The target was 2-dehydro-3-deoxy-6-phosphogalactonate aldolase from Eubacteriales, or possibly one domain of it. The site lay on a group of helices, where charged side chains surrounded a few hydrophobic ones.

Target sequence: MKSQIIKNIYDKKIVAIVRGLSKEEAVNTAKALAAGGINMIEVTFDQTSKDGYKDTLEAIKTISTMMNDEVYVGAGTVLTVEQVDMAYEVGAQYIITPSVDAEVIKHANELGMVTMPGALSPTEIEEAYKAGADFVKVFPCGNMGADYIKAVKAPLKHIPLLAVGGVNLENIESFIKAGVVGFGLGGNLVNQTYIKEGNYDEITKTAKEFVSAVKN

Starting sequence of the 68-residue minibinder: SRRDRNARRIRRIRRILEEIAEDDAERAADEEDDGGDDRSRRRRREEARESFEFFQELLERIEERYNQ

Structure prediction before any mutation:
Amino acid sequence: MKSQIIKNIYDKKIVAIVRGLSKEEAVNTAKALAAGGINMIEVTFDQTSKDGYKDTLEAIKTISTMMNDEVYVGAGTVLTVEQVDMAYEVGAQYIITPSVDAEVIKHANELGMVTMPGALSPTEIEEAYKAGADFVKVFPCGNMGADYIKAVKAPLKHIPLLAVGGVNLENIESFIKAGVVGFGLGGNLVNQTYIKEGNYDEITKTAKEFVSAVKN
Amino acid sequence: SRRDRNARRIRRIRRILEEIAEDDAERAADEEDDGGDDRSRRRRREEARESFEFFQELLERIEERYNQ
Repeated sequence: MKSQIIKNIYDKKIVAIVRGLSKEEAVNTAKALAAGGINMIEVTFDQTSKDGYKDTLEAIKTISTMMNDEVYVGAGTVLTVEQVDMAYEVGAQYIITPSVDAEVIKHANELGMVTMPGALSPTEIEEAYKAGADFVKVFPCGNMGADYIKAVKAPLKHIPLLAVGGVNLENIESFIKAGVVGFGLGGNLVNQTYIKEGNYDEITKTAKEFVSAVKN
Repeated sequence: SRRDRNARRIRRIRRILEEIAEDDAERAADEEDDGGDDRSRRRRREEARESFEFFQELLERIEERYNQ
């Protein structure tokens, strides 16, 4: 199970970040992304609202039960072991965090989940890896640029990195060349305006463009 | 200890779920005056009940896992 998700990240490279959507919007977005060839979806917790917990947990449950043949669903913006427990029970197969918390990483590992904590500096990246992270997301990556990734990878070649934050069709190839193994894509892929307009066809179209961009 | 750690985690999860249930109840009370018909009120009560049951089942499964 865990090894299958790790292999899928190397093969498909893209995790779509679904933030701030209702359960229905998140499910429809997941269908549109799958139709475009993206099969990894992270649904984020909103730490400021109990509605955000409810929407996230229900969306993960629905996607994991109705789309289990099509997508691997994970939970994002996970800050506590309690959120790991809740996400696990509703069918999340991986967690993505914005920060390094060894207790969160270890608890998720004990449950057999794939872990992708966010870090920026070499110290944070190495701390996440030593805590048992399967991948380390470099966040916010677009602001730092591909040269930053090259510099960090030089002494840390053994740590698989994901580029997250500010990645678009124009810069995604530069991050591939810098040696990242995959990406977390947010608003440039999961466009909130199109979703609020009910325009899921544009989500599918954009997904196809990003899938084409990472193949070669 | 592991037993003490697990009890603390379960208490925190229960507290989170209780806060969600309280917020849902307050929201349902605020919305009672929006439509006024019996079908709308019955639907809102059913939705609140379904949400409560969802989180109660979630808590029960987490507790069962910790007791294994």

The target's Tyr53, Leu57, Met86 and Val90 offered nonpolar surface, bordered by lysines at 50, 54 and 61 and by acids including Glu82, Asp85 and Glu89. The binder laid two helices against this face. All structures and changes in binding described here were computed, not measured. Each variant was compared with its parent, the best design up to that point, and every substitution was in the binder.

Arg65Thr sharply decreased predicted affinity relative to the starting design. On the binder's second helix, Arg65 had formed salt bridges with the target's Asp85 and Glu89 while lying against Tyr88 and Leu111. With threonine the complex could not be placed reliably, probably because a short, neutral side chain supplied neither the reach nor the charge.

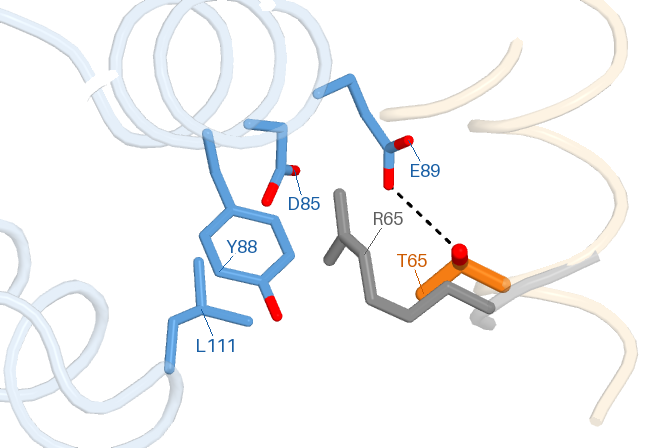
Arg65Thr beside the target's Asp85, Tyr88, Glu89 and Leu111, with the old side chain gray, the new one orange and target residues blue. These views use one predicted model apiece and draw its polar contacts as dashes; a bond that most other predictions lack is treated as absent in the text.

Carrying Arg27Tyr/Phe54Tyr/Phe55Tyr/Leu58Ile, the binder was predicted to attach about as firmly as before. Position 27 lost its salt bridge to the target's Asp51. Tyr54 rested on the target's Lys61 and Val90 instead of Glu58 and Lys61, Tyr55 only grazed the surface, and Ile58 kept Glu89 but let go of Val90. The set was tolerated but not kept.

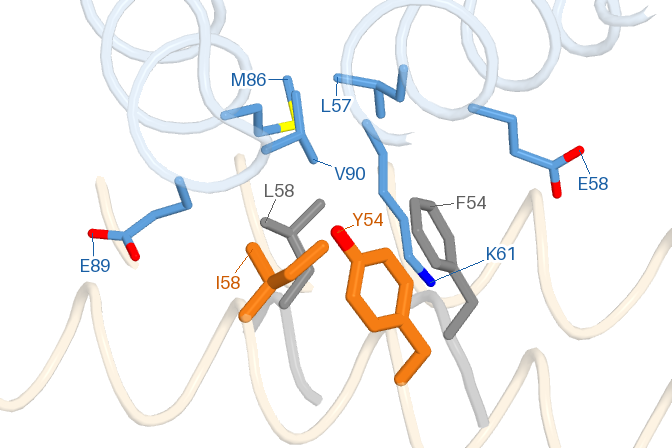
Phe54Tyr and Leu58Ile near the target's Leu57, Glu58, Lys61, Met86, Glu89 and Val90.

Arg12Ile/Phe55Tyr/Ile62Leu/Arg65Gln brought a large loss in predicted complex formation. The binder sat differently, with Ile12 against the target's Gly52, Tyr53 and Met86, where Arg12 had paired with Glu82. Tyr55 hydrogen-bonded to the target's Glu58, while positions 62 and 65 made no lasting contact. Removing arginines from an acidic surface was a plausible cause, though no substitution was isolated.

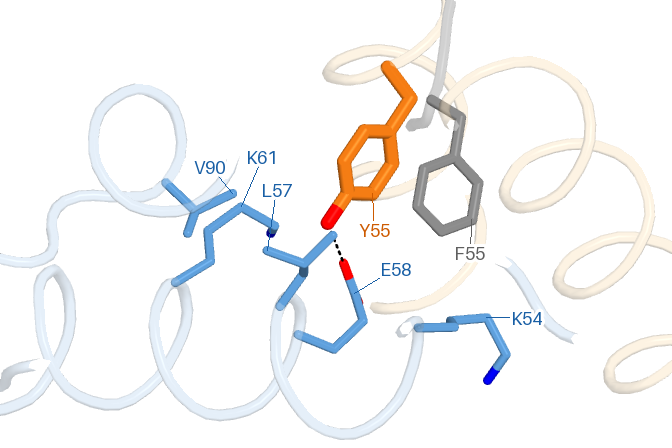
Phe55Tyr among the target's Lys54, Leu57, Glu58, Lys61 and Val90.

Predicted affinity for the Leu58Ala variant stayed about the same. Leucine, on the second helix, had lain against the target's Glu89 and Val90, and alanine reached only Glu89. The leucine's bulk apparently added little on balance.

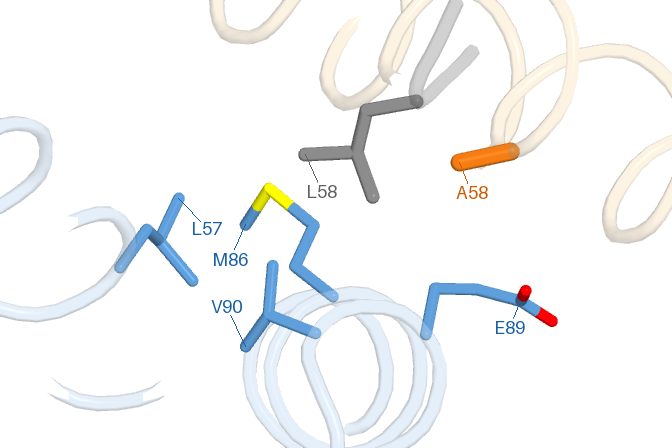
Leu58Ala facing the target's Leu57, Met86, Glu89 and Val90.

Leu58Val was predicted to be affinity-enhancing, and this variant became the parent. Valine itself only brushed the target's Glu89 and Val90, but the binder's Phe55 gained contact with the target's Leu57. On the first helix, Asp24 no longer sat close to the like-charged target Asp51, and Ile20 left Lys50. An intermediate size may have let the helices settle better than either leucine or alanine did, although the contacts did not establish this.

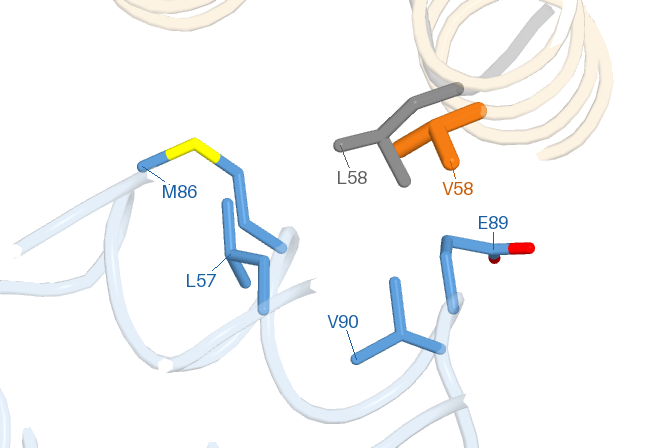
Leu58Val facing the target's Leu57, Met86, Glu89 and Val90.

With Phe54Ser, computed affinity fell below that of the new parent. The ring had covered the target's Val90 and the side chains of Glu58 and Lys61, whereas serine offered just a hydrogen bond to Lys61. An exposed hydrogen bond competes with water and probably could not repay the lost packing.

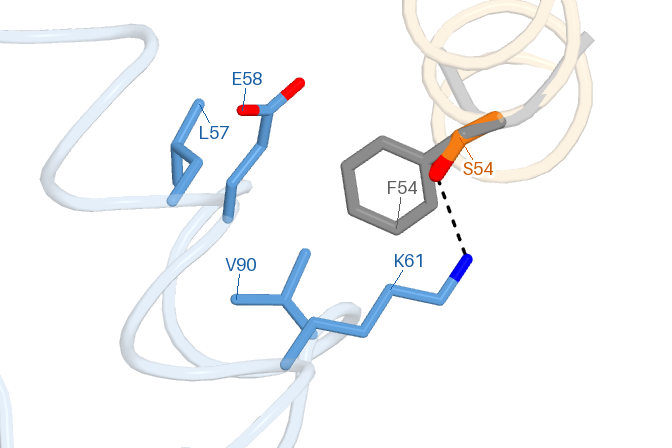
Phe54Ser near the target's Leu57, Glu58, Lys61 and Val90.

The binder bearing Arg9Phe/Arg12Gln/Asp24Asn/Arg61Glu was expected to attach far less firmly, and no dependable arrangement of the complex emerged. In the parent, these residues had formed salt bridges with the target's Glu103, Glu82, Lys54 and Glu89, respectively. The variant gave up all those pairings and put an acid where Glu89 had met a base, so poorer charge matching was a likely explanation.

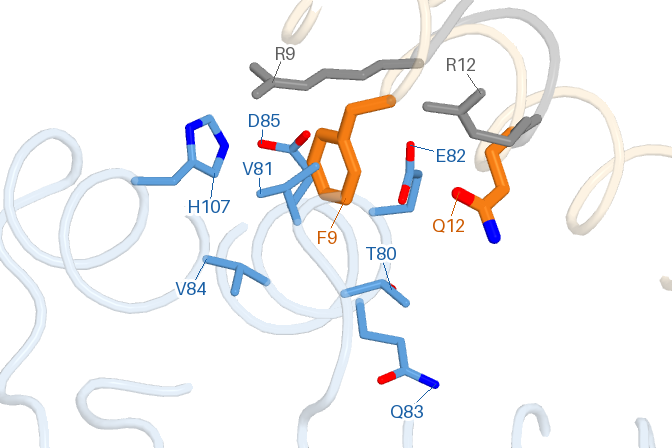
Arg9Phe and Arg12Gln, laid onto the parent's pose, near the target's Val81, Glu82, Asp85 and His107.

For Arg9Phe/Glu19Gln/Phe54Trp/Ile62His, the modelled consequence was a large loss of binding, again without a trustworthy pose. Arg9 could no longer pair with the target's Glu103, a larger ring had to fit at position 54, and polar histidine replaced an isoleucine that had rested on the target's Asp85, Met86 and Glu89. Glu19 had merely lain against the target's Lys50. The individual effects could not be separated.

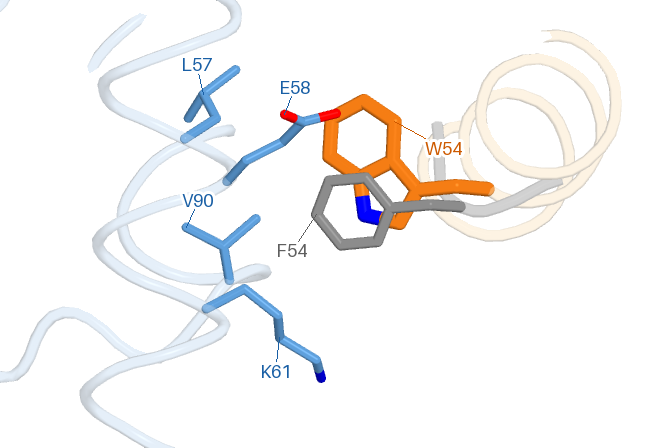
Phe54Trp, laid onto the parent's pose, near the target's Leu57, Glu58, Lys61 and Val90.

Predicted affinity for Ile16Val/Leu17Ile/Val58Lys/Arg65His went down steeply, and the binder's position was uncertain. Ile16 had contacted the target's Tyr53 and Met86, and Leu17 had also touched Met86. Besides reshaping that hydrophobic cluster, the variant introduced a charge near the target's Val90 and replaced Arg65 with a shorter, mostly neutral residue. Any of these could have contributed.

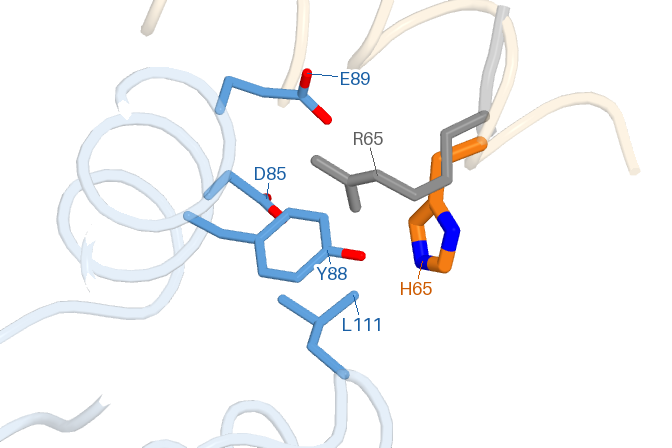
Arg65His, laid onto the parent's pose, beside the target's Asp85, Tyr88, Glu89 and Leu111.

Arg65Tyr was affinity-reducing in the prediction. Tyrosine still reached the target's Leu111 but lost Tyr88 and the salt bridges to Asp85 and Glu89, and the binder's Leu17 slipped off Met86. The penalty was smaller than with threonine in the starting design, suggesting that a large side chain preserved some packing but could not stand in for the charge.

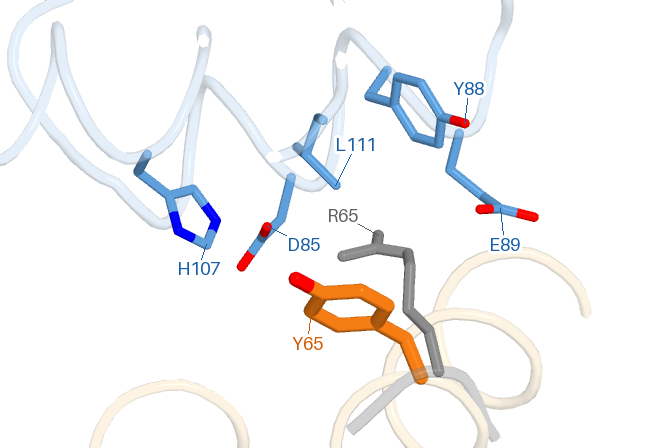
Arg65Tyr beside the target's Asp85, Tyr88, Glu89, His107 and Leu111.

After Arg27Lys, predicted affinity was maintained. Lysine took over the salt bridge from the first helix to the target's Asp51, although the binder's Asp23 and Asp24 now approached that same acid. Either base seemed to serve here, and the parent was retained.

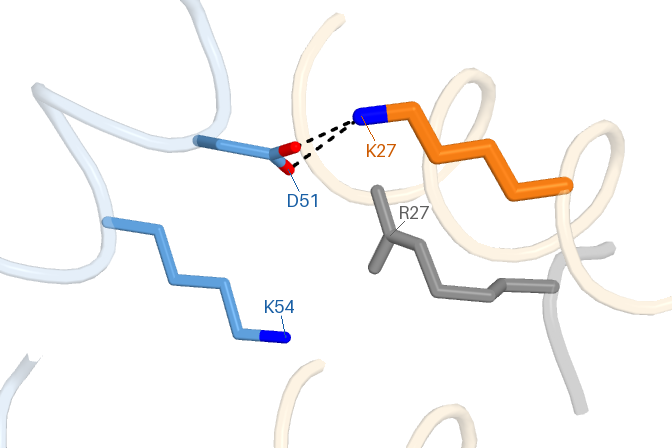
Arg27Lys near the target's Asp51 and Lys54.

Carrying Arg11Glu, the binder was modelled as attaching with much the same firmness. Neither residue at this first-helix position engaged the target consistently, which probably explained why reversing the charge mattered so little. The salt bridge from the binder's Arg61 to the target's Glu89 also disappeared, without evident cost.

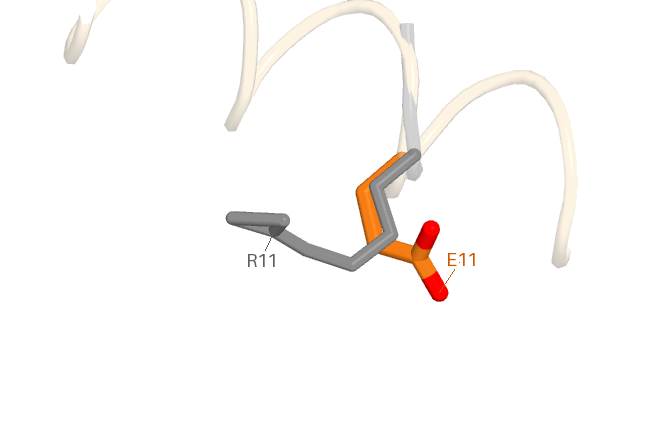
Arg11Glu, with no target residue close enough to be drawn.

Glu19Lys made no appreciable difference to predicted complex formation. Glutamate had lain against the target's Lys50, and lysine scarcely reached it. Tolerance of a like charge suggested that this edge of the interface was loosely coupled, with room for the side chains to move apart.

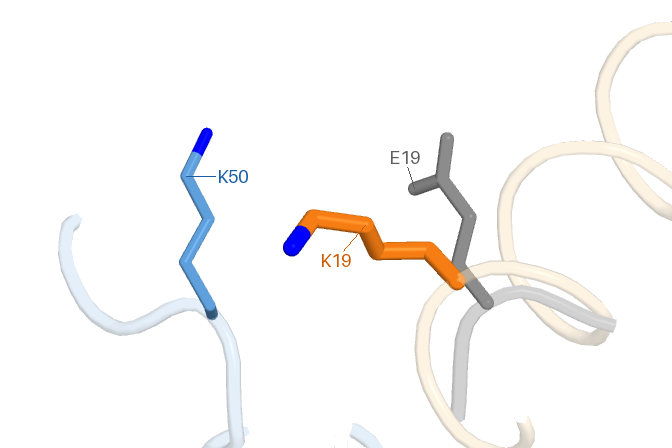
Glu19Lys near the target's Lys50.

Computed affinity for the Arg9Gln variant went down. Near the start of the first helix, arginine had rested on the target's Val81 and paired with Glu103. Glutamine instead lay against Glu82 and hydrogen-bonded to Asp85. These nearer, neutral contacts apparently did not make up for the long reach to Glu103.

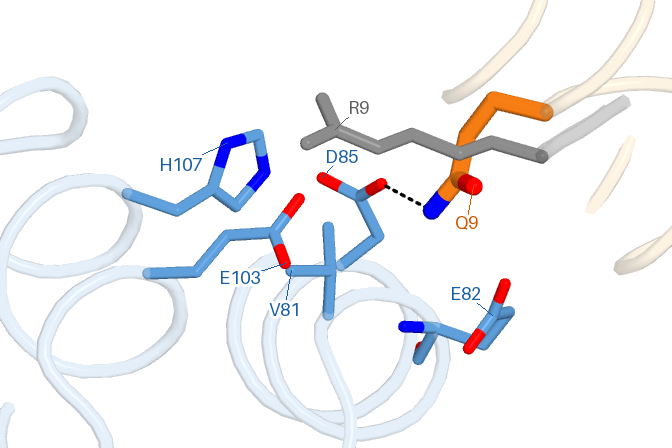
Arg9Gln among the target's Val81, Glu82, Asp85, Glu103 and His107.

Glu19Gly/Ile20Leu/Asp24Gln/Arg27Lys was predicted to enhance affinity, and all four substitutions passed into the next parent. Leu20 lay against the target's Lys50 and Tyr53, where isoleucine had touched Lys54. Gln24 kept contact with the target's Lys54 without the salt bridge, Gly19 made no persistent contact, and Lys27 only skimmed Asp51. The binder's Val58 also settled onto Val90. Better packing and fewer acids near the target's Asp51 may have outweighed the lost ion pairs. Arg27Lys alone had been neutral, but the gain could not be assigned to any one substitution.

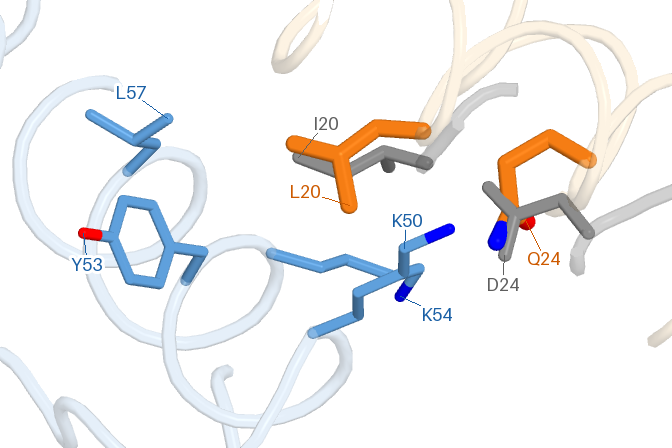
Ile20Leu and Asp24Gln against the target's Lys50, Tyr53, Lys54 and Leu57.

Against this parent, Asp23His left predicted affinity essentially unchanged. Aspartate had hardly reached the target's Lys50, whereas histidine lay against it and hydrogen-bonded to Asp51. On the second helix, however, the binder's Ser51, Phe55 and Val58 lost their hold on the target's Glu58, Leu57 and Val90, respectively. The gains and losses may have cancelled.

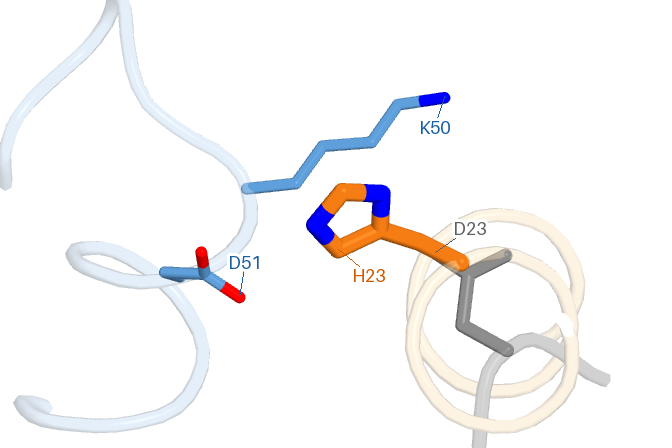
Asp23His near the target's Lys50 and Asp51.

With Asp4Glu, the binder was expected to attach about equally firmly. The substitution preserved the charge at a position near the amino terminus where neither side chain had a stable contact with the target.

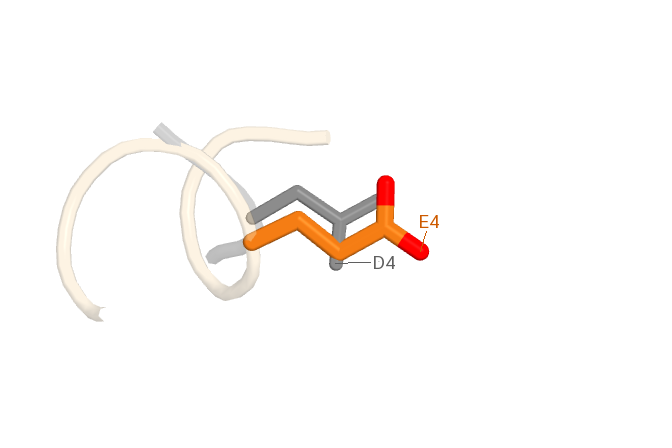
Asp4Glu, with no target residue close enough to be drawn.

Ile13Leu/Ile16Met/Asp23Arg/Arg65Gln caused a large loss in predicted binding. Leu13 kept the target's Glu82 but lost Asp85, Met16 stayed on Tyr53 and Met86, and Arg23 hydrogen-bonded to the backbone of Lys50. Gln65 made only glancing contact with the arginine's former partners, and the binder's Leu17 left Met86. Losing the salt bridges at position 65 was the likeliest cause, given the earlier single substitutions, though the other changes may have added to it.

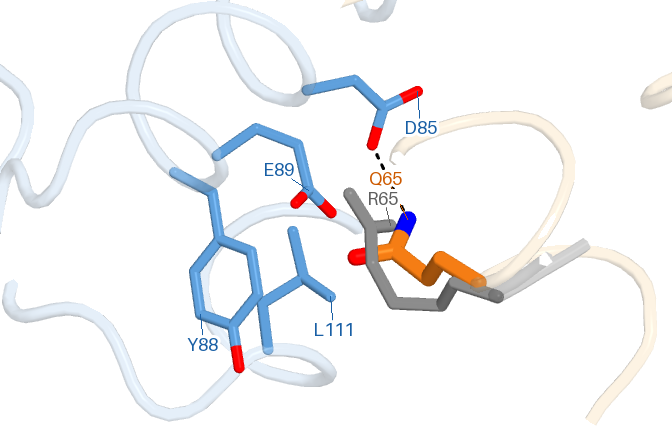
Arg65Gln beside the target's Asp85, Tyr88, Glu89 and Leu111.

The best design overall combined Leu58Val with Glu19Gly/Ile20Leu/Asp24Gln/Arg27Lys. It was predicted to bind far better than the starting design, and its interface was modelled with confidence.

Final sequence: SRRDRNARRIRRIRRILEGLAEDQAEKAADEEDDGGDDRSRRRRREEARESFEFFQEVLERIEERYNQ

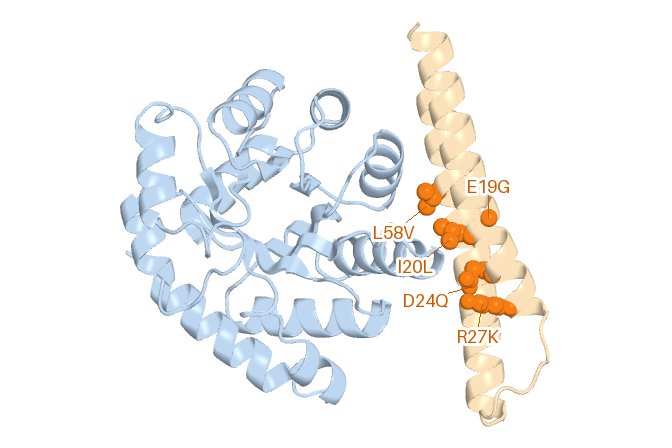
The whole final complex, with the target pale blue, the binder pale orange and side chains that differ from the start as orange spheres.

For this target, the predictions favored long, positive side chains reaching into the acidic part of the site. The clearest cases were the binder's Arg65, against the target's Asp85 and Glu89, and Arg9, against Glu103. Every variant that replaced either one fared worse. The binder's Arg12 paired with Glu82 and Tyr66 hydrogen-bonded to Asp85, but neither was tested alone.

The nonpolar part of the site favored hydrophobic packing, with an aromatic ring at binder position 54 over the target's Leu57 and Val90, and a modestly sized valine at binder position 58. In the final model, the binder's Phe55 also met Leu57, Ile13 rested on Glu82 and Asp85, and Ile16, Leu17 and Ile62 gathered around Met86. Toward the target's Lys50, Tyr53 and Lys54, leucine at 20 and neutral glutamine at 24 were favored as part of a set, while binder positions 4, 11, 19, 23 and 27 tolerated change. The predictions argued against giving up the arginines at 9 and 65, or trading the ring at 54 for a small polar residue, even when the replacement found a new hydrogen bond.